The target was a DUF2267 domain-containing protein from Hyphomicrobiales, or possibly a single domain of it. Its binding site was a mostly helical surface rich in methionine, with polar side chains and glycine-containing loops alongside.

Target sequence: MEQVIARIASAAGISEDLAMTAVKIILNFLSKEAPEDKMNMLVEALGAQPLMESAAETEESGGGLLGGLMGGMGGMGGAMAALNQLTSEGLSMGEIQTVASELITVAKENADDSLVDDVVNSVPALRQIL

Starting design, an 86-residue minibinder: SLERERIRTIRHIEGAIEMHEIVAQKVESTAREIEEAARAGDPERLEDAIEDHEEGLEILEDIKAYIKADKEVLKAIEEAIRRANS

In silico complex, binder last:
Amino acid sequence: MEQVIARIASAAGISEDLAMTAVKIILNFLSKEAPEDKMNMLVEALGAQPLMESAAETEESGGGLLGGLMGGMGGMGGAMAALNQLTSEGLSMGEIQTVASELITVAKENADDSLVDDVVNSVPALRQIL
Amino acid sequence: SLERERIRTIRHIEGAIEMHEIVAQKVESTAREIEEAARAGDPERLEDAIEDHEEGLEILEDIKAYIKADKEVLKAIEEAIRRANS
Repeated sequence: MEQVIARIASAAGISEDLAMTAVKIILNFLSKEAPEDKMNMLVEALGAQPLMESAAETEESGGGLLGGLMGGMGGMGGAMAALNQLTSEGLSMGEIQTVASELITVAKENADDSLVDDVVNSVPALRQIL
Repeated sequence: SLERERIRTIRHIEGAIEMHEIVAQKVESTAREIEEAARAGDPERLEDAIEDHEEGLEILEDIKAYIKADKEVLKAIEEAIRRANS
């Protein structure tokens, strides 16, 4: 997992600490939106279980209350909450796209393409920005 | 603080506008795919392209609604700051 974070940080031009925070936010978002069984397999393939436990703690401290209150305005509530968390950490949209894209690339190197595609296809917001 | 919330809301609006731009570009791409699939006479490719295009349009509407709501929140925060400073 540390090599994955370093690779993502390099690709996005951000610090490893910020890349780790971004990956936590994105994986937590995916765990809420994607089928649980497929997400569990993906997390195992990435060795990301420690990050997922830490992401739960980060979510409680996040400033996405406004995004959460707006969650009933359409199917994009979770995606907008994740975006708000990422932008609150100082990430630009370009950096967010690069982190997501590299995370998907690494996931396909470590798990079946069909598993990764199933996760991506179950999350319309992610499909649209890839 | 109210000022901290104001800055956070502005960042959220800026990020949502950028996401809208990205999805709008994807919608343009799926519109071109519809034209290409139609020219190729490929009904399955055409059906898939139409479905992707319609999904993108729904997402754009959702993002617009979130931006509008965030702008209303920002107005409320700015008004609260003015009242606190009066």

At the start, helix 1 of the binder met target residues including Asn84, Met93 and Ile129, while helix 2 lay against Met70, Met76, Met80 and the stretch around Arg127. All structures were computed rather than measured, as was each mutation's effect on binding.

## Round 1: R11P

R11P left predicted binding about the same. Binder Arg11, in helix 1, only grazed target Thr87 and Ser88, and proline kept a marginal contact with Thr87. Proline usually strains a helix, and the contacts did not explain why it was tolerated here. The starting design remained the running best.

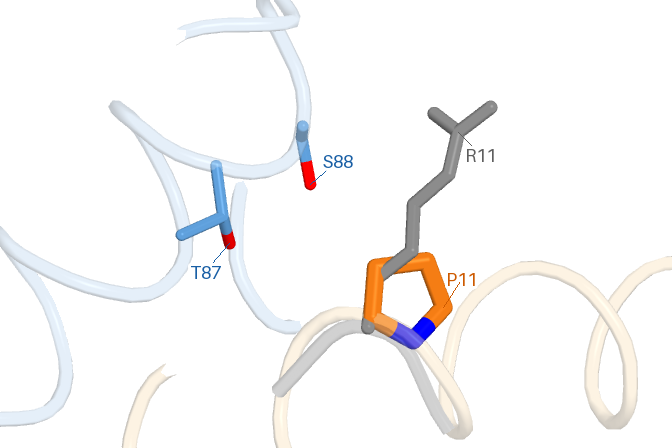
R11P, with the old side chain in gray, the new one in orange, and target Thr87 and Ser88 in blue. The close-ups each come from a single predicted structure, whose polar contacts are dashed; only those that persist from model to model count as bonds in the text.

## Round 2: I22N

With I22N, the design was predicted to bind worse. Binder Ile22, in helix 1, had rested against target Met93, Gln97 and Ile129. The variant could not be placed reliably, so its contacts were unknown, but a polar amide probably suited this largely greasy patch poorly. Ile22 stayed.

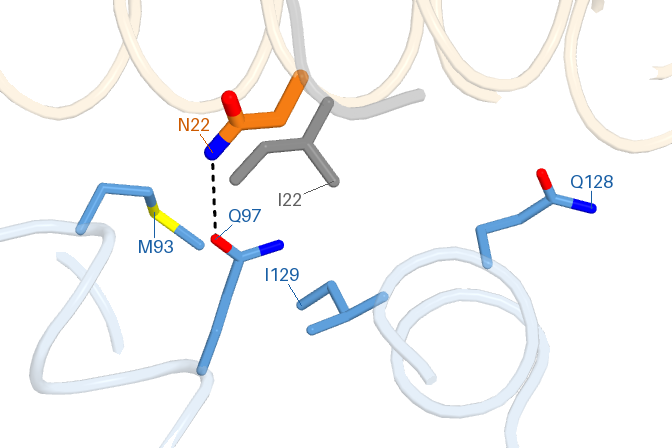
I22N beside target Met93, Gln97, Gln128 and Ile129.

## Round 3: Y66E

Y66E brought a large predicted loss. In helix 2, binder Tyr66 had nestled among target Met70, Met76 and Met80 and hydrogen-bonded to the backbone of Gly77. No dependable arrangement emerged for the glutamate variant. Methionine pairs well with aromatic rings, so trading the ring for a charge that is costly to bury was the likely problem.

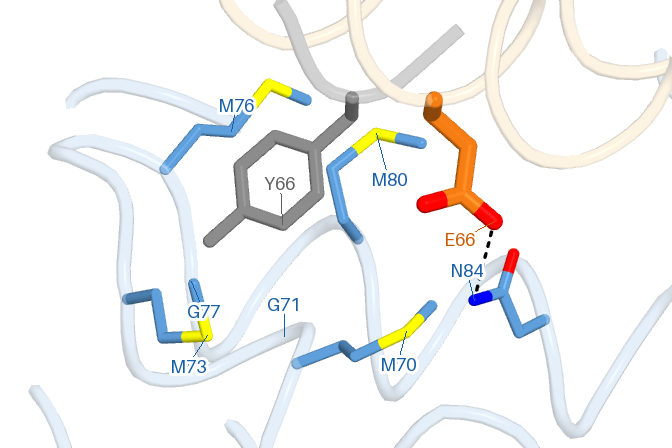
Y66E among target Met70, Met76, Gly77 and Met80.

## Round 4: Y66V

Predicted binding was far weaker with Y66V, and again the modelled complex was too uncertain to read. Valine is nonpolar, which suggested that hydrophobicity alone was not enough at this position. Its short side chain probably could not span the target methionines as tyrosine had.

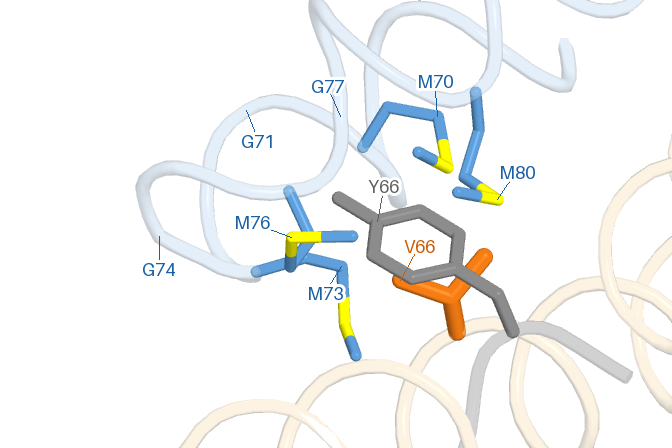
Y66V with target Met70, Met73, Met76 and Met80.

## Round 5: Y66W

Y66W was computed to be unfavorable, though less severely than glutamate or valine. This variant also lacked a trustworthy binding geometry. An aromatic ring may have recovered some contact with the target methionines, while tryptophan's different shape fitted less well than tyrosine's. The running best kept Tyr66.

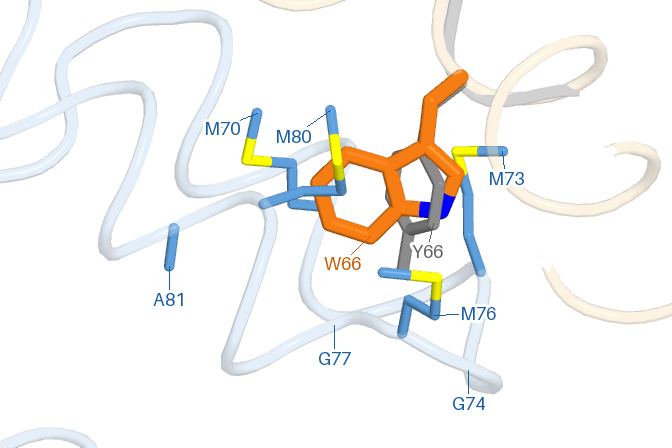
Y66W near target Met70, Met76, Met80 and Ala81.

## Round 6: H12F

H12F gave a predicted gain. Binder His12, in helix 1, had leaned on target Asn84 and hydrogen-bonded to its backbone and to Ser88. Phenylalanine gave up those bonds and settled against Met80, Leu83 and Asn84. Elsewhere, binder Arg8 reached target Ser88, and binder Met19 left target Leu83. Burying a nonpolar ring apparently outweighed the lost hydrogen bonds, and this variant became the running best.

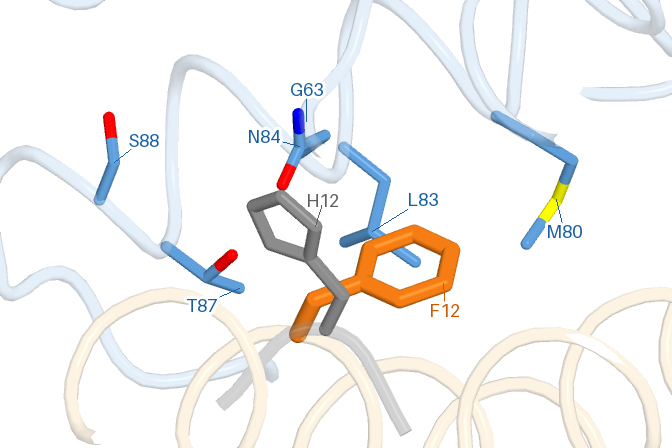
H12F with target Met80, Leu83, Asn84 and Ser88.

## Round 7: D70A

Predicted binding was stronger after D70A. Binder Asp70, in helix 2, had no lasting target contact, and alanine only brushed target Leu66 and Leu69. However, binder Thr9 and Phe12 now met target Leu66, and binder Glu5 hydrogen-bonded to the backbone of target Leu65. Removing a charge may have let these leucines draw closer. D70A joined H12F in the running best.

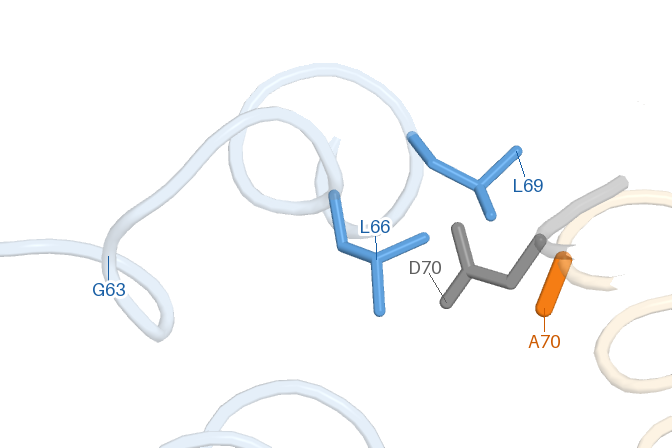
D70A near target Gly63, Leu66 and Leu69.

## Round 8: D52S

D52S made little difference to predicted binding. Binder Asp52, in helix 2, had formed a salt bridge with target Arg127, whereas serine hydrogen-bonded to Gln128. Binder Lys26 and Glu55 also gained contact with target Gln128, and Lys26 lost its bond to the Arg127 backbone. One set of polar contacts seemed to substitute for another, and the mutation was not kept.

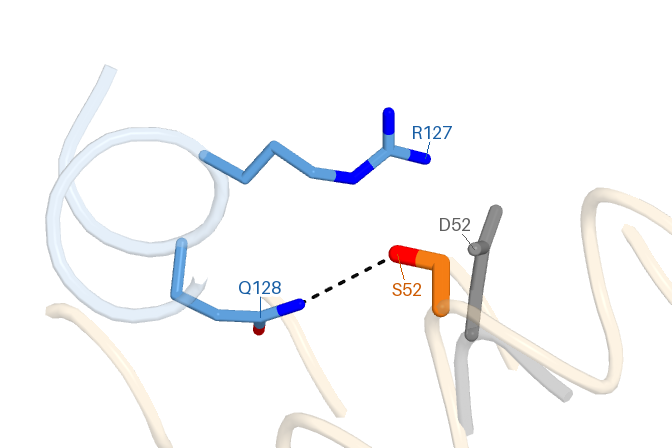
D52S beside target Arg127 and Gln128.

## Round 9: I59V

The I59V variant was predicted to bind better. Binder Ile59, in helix 2, had touched target Met76, Pro124 and Gln128. Valine, one carbon smaller, kept Met76 and Gln128 but not Pro124. It may have eased a tight fit, although the contacts alone did not account for the gain. I59V was carried forward with H12F and D70A.

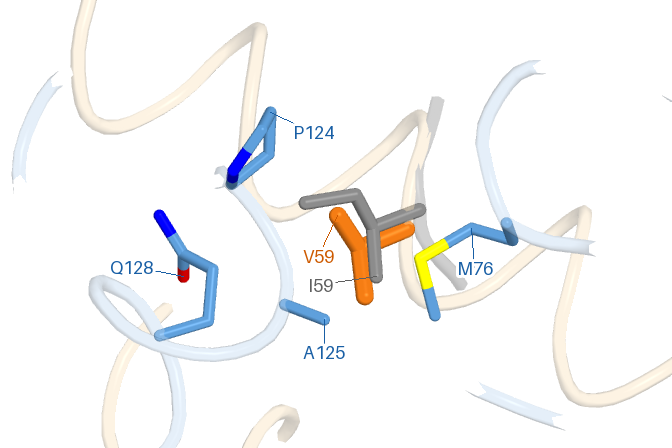
I59V with target Met76, Pro124, Ala125 and Gln128.

## Round 10: E18F

E18F was computed to be strongly unfavorable. Binder Glu18, in helix 1, had lain against target Met93 and hydrogen-bonded to its backbone. Phenylalanine touched Met93 and Gln97 but could not make that bond. Despite some gains elsewhere, binder Arg11 lost its hold on target Thr87 and Ser88, and binder Met19 lost target Met93. The ring probably disturbed the seating of helix 1, and Glu18 was retained.

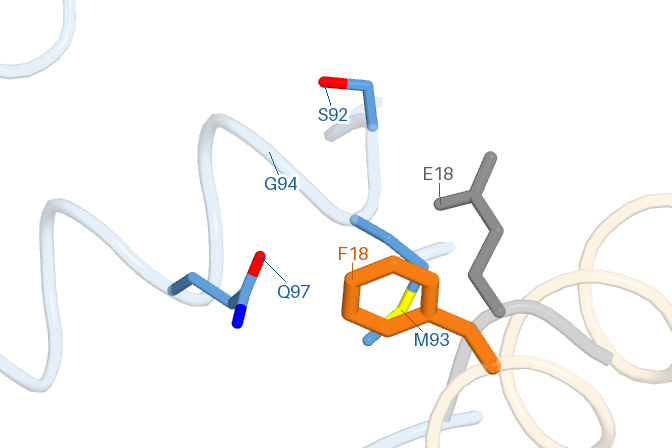
E18F near target Ser92, Met93, Gly94 and Gln97.

## Round 11: M19W

With M19W, the design was predicted to bind far worse. Binder Met19, in helix 1, had sat among target Met80, Met93 and Ile129. Tryptophan kept these and added Met76, Ala79, Leu83 and Ala125. More neighbors can signal crowding, and the rigid ring may have overfilled a space that flexible methionine could adapt to. Met19 stayed.

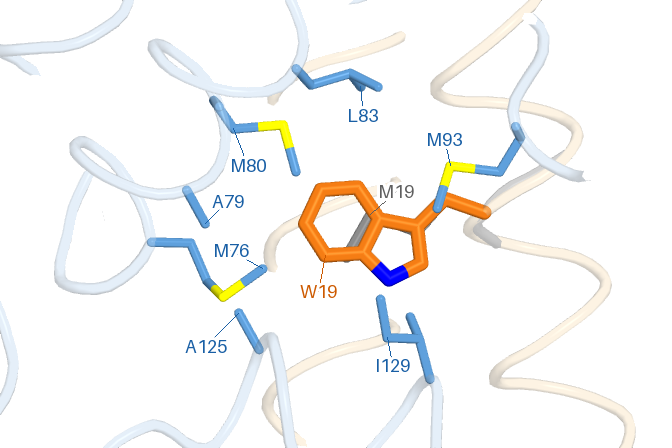
M19W among target Met76, Met80, Leu83, Met93 and Ile129.

## Round 12: G15L

A large predicted loss followed G15L. Binder Gly15, in helix 1, had lain just within reach of target Leu83, Thr87 and Met93, and leucine pressed against these and Ser92. Binder Tyr66 gained hydrogen bonds to the target backbone, but Arg11 and Glu18 lost theirs, and Met19 parted from target Met93. The added bulk likely wedged helix 1 away, and the mutation was dropped.

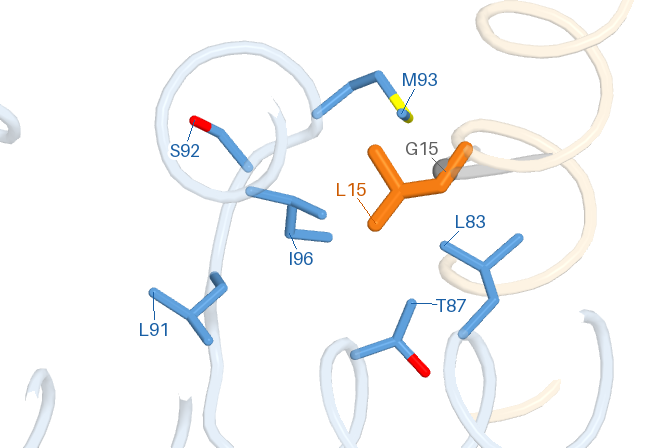
G15L with target Leu83, Thr87, Ser92 and Met93.

## Round 13: H53K

H53K was computed to be roughly neutral. Neither histidine nor lysine at this helix 2 position engaged the target consistently, which probably explained the tolerance. Binder Glu5 gained contact with target Gly64, and binder Asp52 a hydrogen bond to target Gln128, without evident benefit. The running best was unchanged.

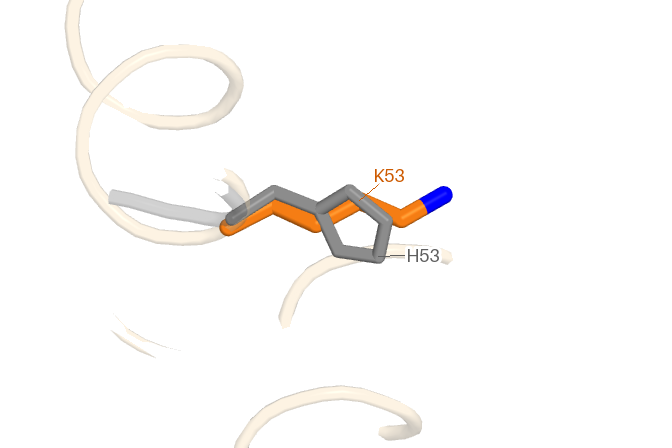
H53K, with no target residue close enough to be drawn.

## Round 14: I63L

Predicted binding held about level with I63L, which was not adopted. Binder Ile63, in helix 2, had skimmed target Met76 and Met80, and leucine met both more fully. Binder Tyr66 gained a hydrogen bond to the target Gly77 backbone, while binder Glu18 lost its bond to target Met93. These changes may have offset one another, and the Glu18 bond did not appear indispensable by itself.

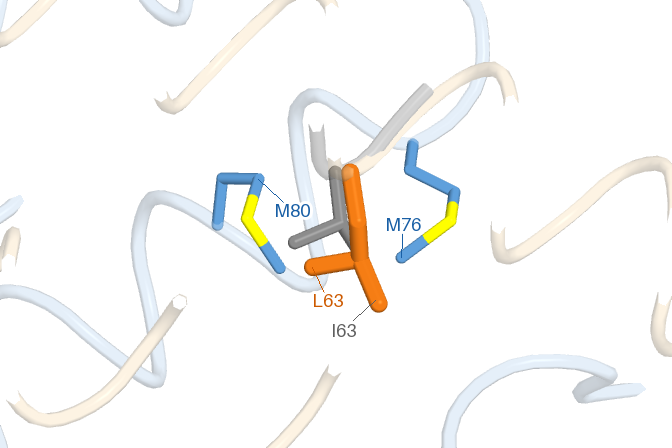
I63L beside target Met76 and Met80.

## Round 15: F12Q

F12Q made predicted binding much weaker. Binder Phe12 had by now been surrounded by target Leu66, Met70, Met80, Leu83 and Asn84. Glutamine kept Leu66 and Asn84 and hydrogen-bonded to Asn84 and the Gly63 backbone, but lost the methionines and Leu83. Binder Thr9 and Arg11 also lost contacts. As the comparison with histidine had suggested, nonpolar burial seemed worth more here than hydrogen bonding. Phe12 remained.

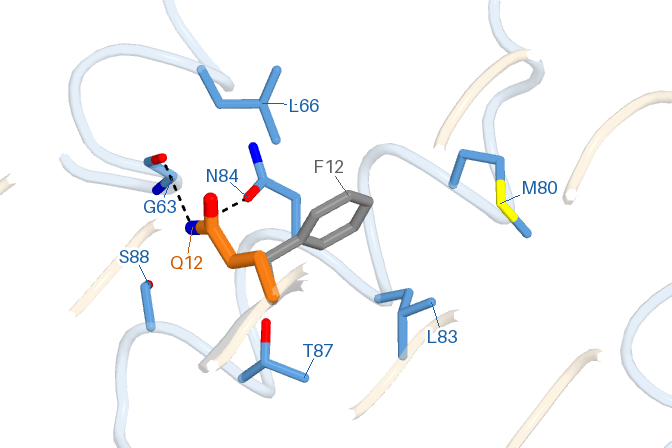
F12Q with target Gly63, Leu66, Met80, Leu83 and Asn84.

## Round 16: V23P

V23P was computed to be highly unfavorable and was not kept. Binder Val23 had rested on target Gln128, which proline scarcely reached. Some contacts formed elsewhere, but binder Arg11 and Glu18, further back along helix 1, lost their hydrogen bonds to the target. Proline lacks a backbone amide hydrogen and may have distorted the helix where its shape mattered more than at position 11.

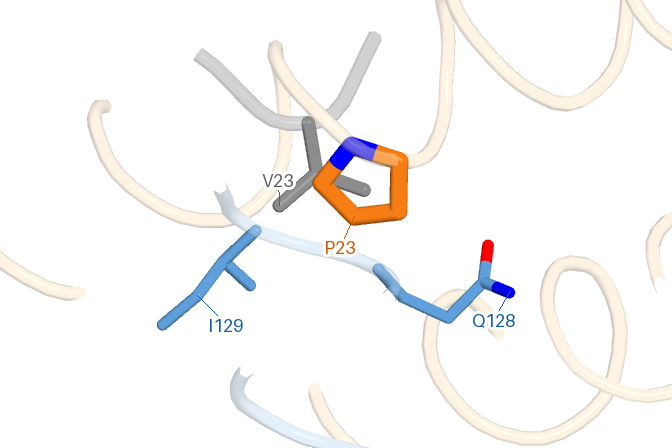
V23P near target Gln128 and Ile129.

## The overall best design

The best design carried H12F+I59V+D70A and was predicted to bind far better than the start, with a confidently modelled interface.

Final sequence: SLERERIRTIRFIEGAIEMHEIVAQKVESTAREIEEAARAGDPERLEDAIEDHEEGLEVLEDIKAYIKAAKEVLKAIEEAIRRANS

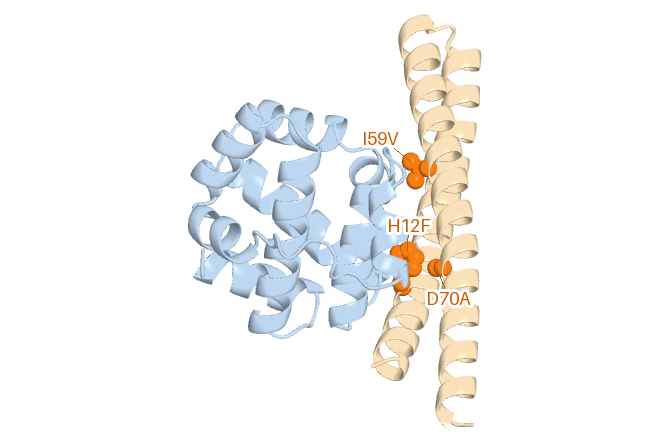
The whole final complex, with the target in pale blue, the binder in pale orange, and the side chains of H12F+I59V+D70A as orange spheres.

The predictions favored a binder that covered the target's methionines and leucines with nonpolar side chains of well-matched size. On helix 1, that meant phenylalanine at position 12, flexible methionine at 19 and isoleucine at 22, with glycine leaving room at 15 and glutamate preferred over phenylalanine at 18. On helix 2, it meant tyrosine at 66, compact valine at 59 and small, uncharged alanine at 70. Binder positions 52, 53 and 63 tolerated the alternatives tried.

The predictions disfavored polar side chains at binder positions 12 and 22, every tested replacement of Tyr66, added bulk at 15, 18 and 19, and proline at 23. They favored a close fit of both helices over extra contacts made by one oversized side chain.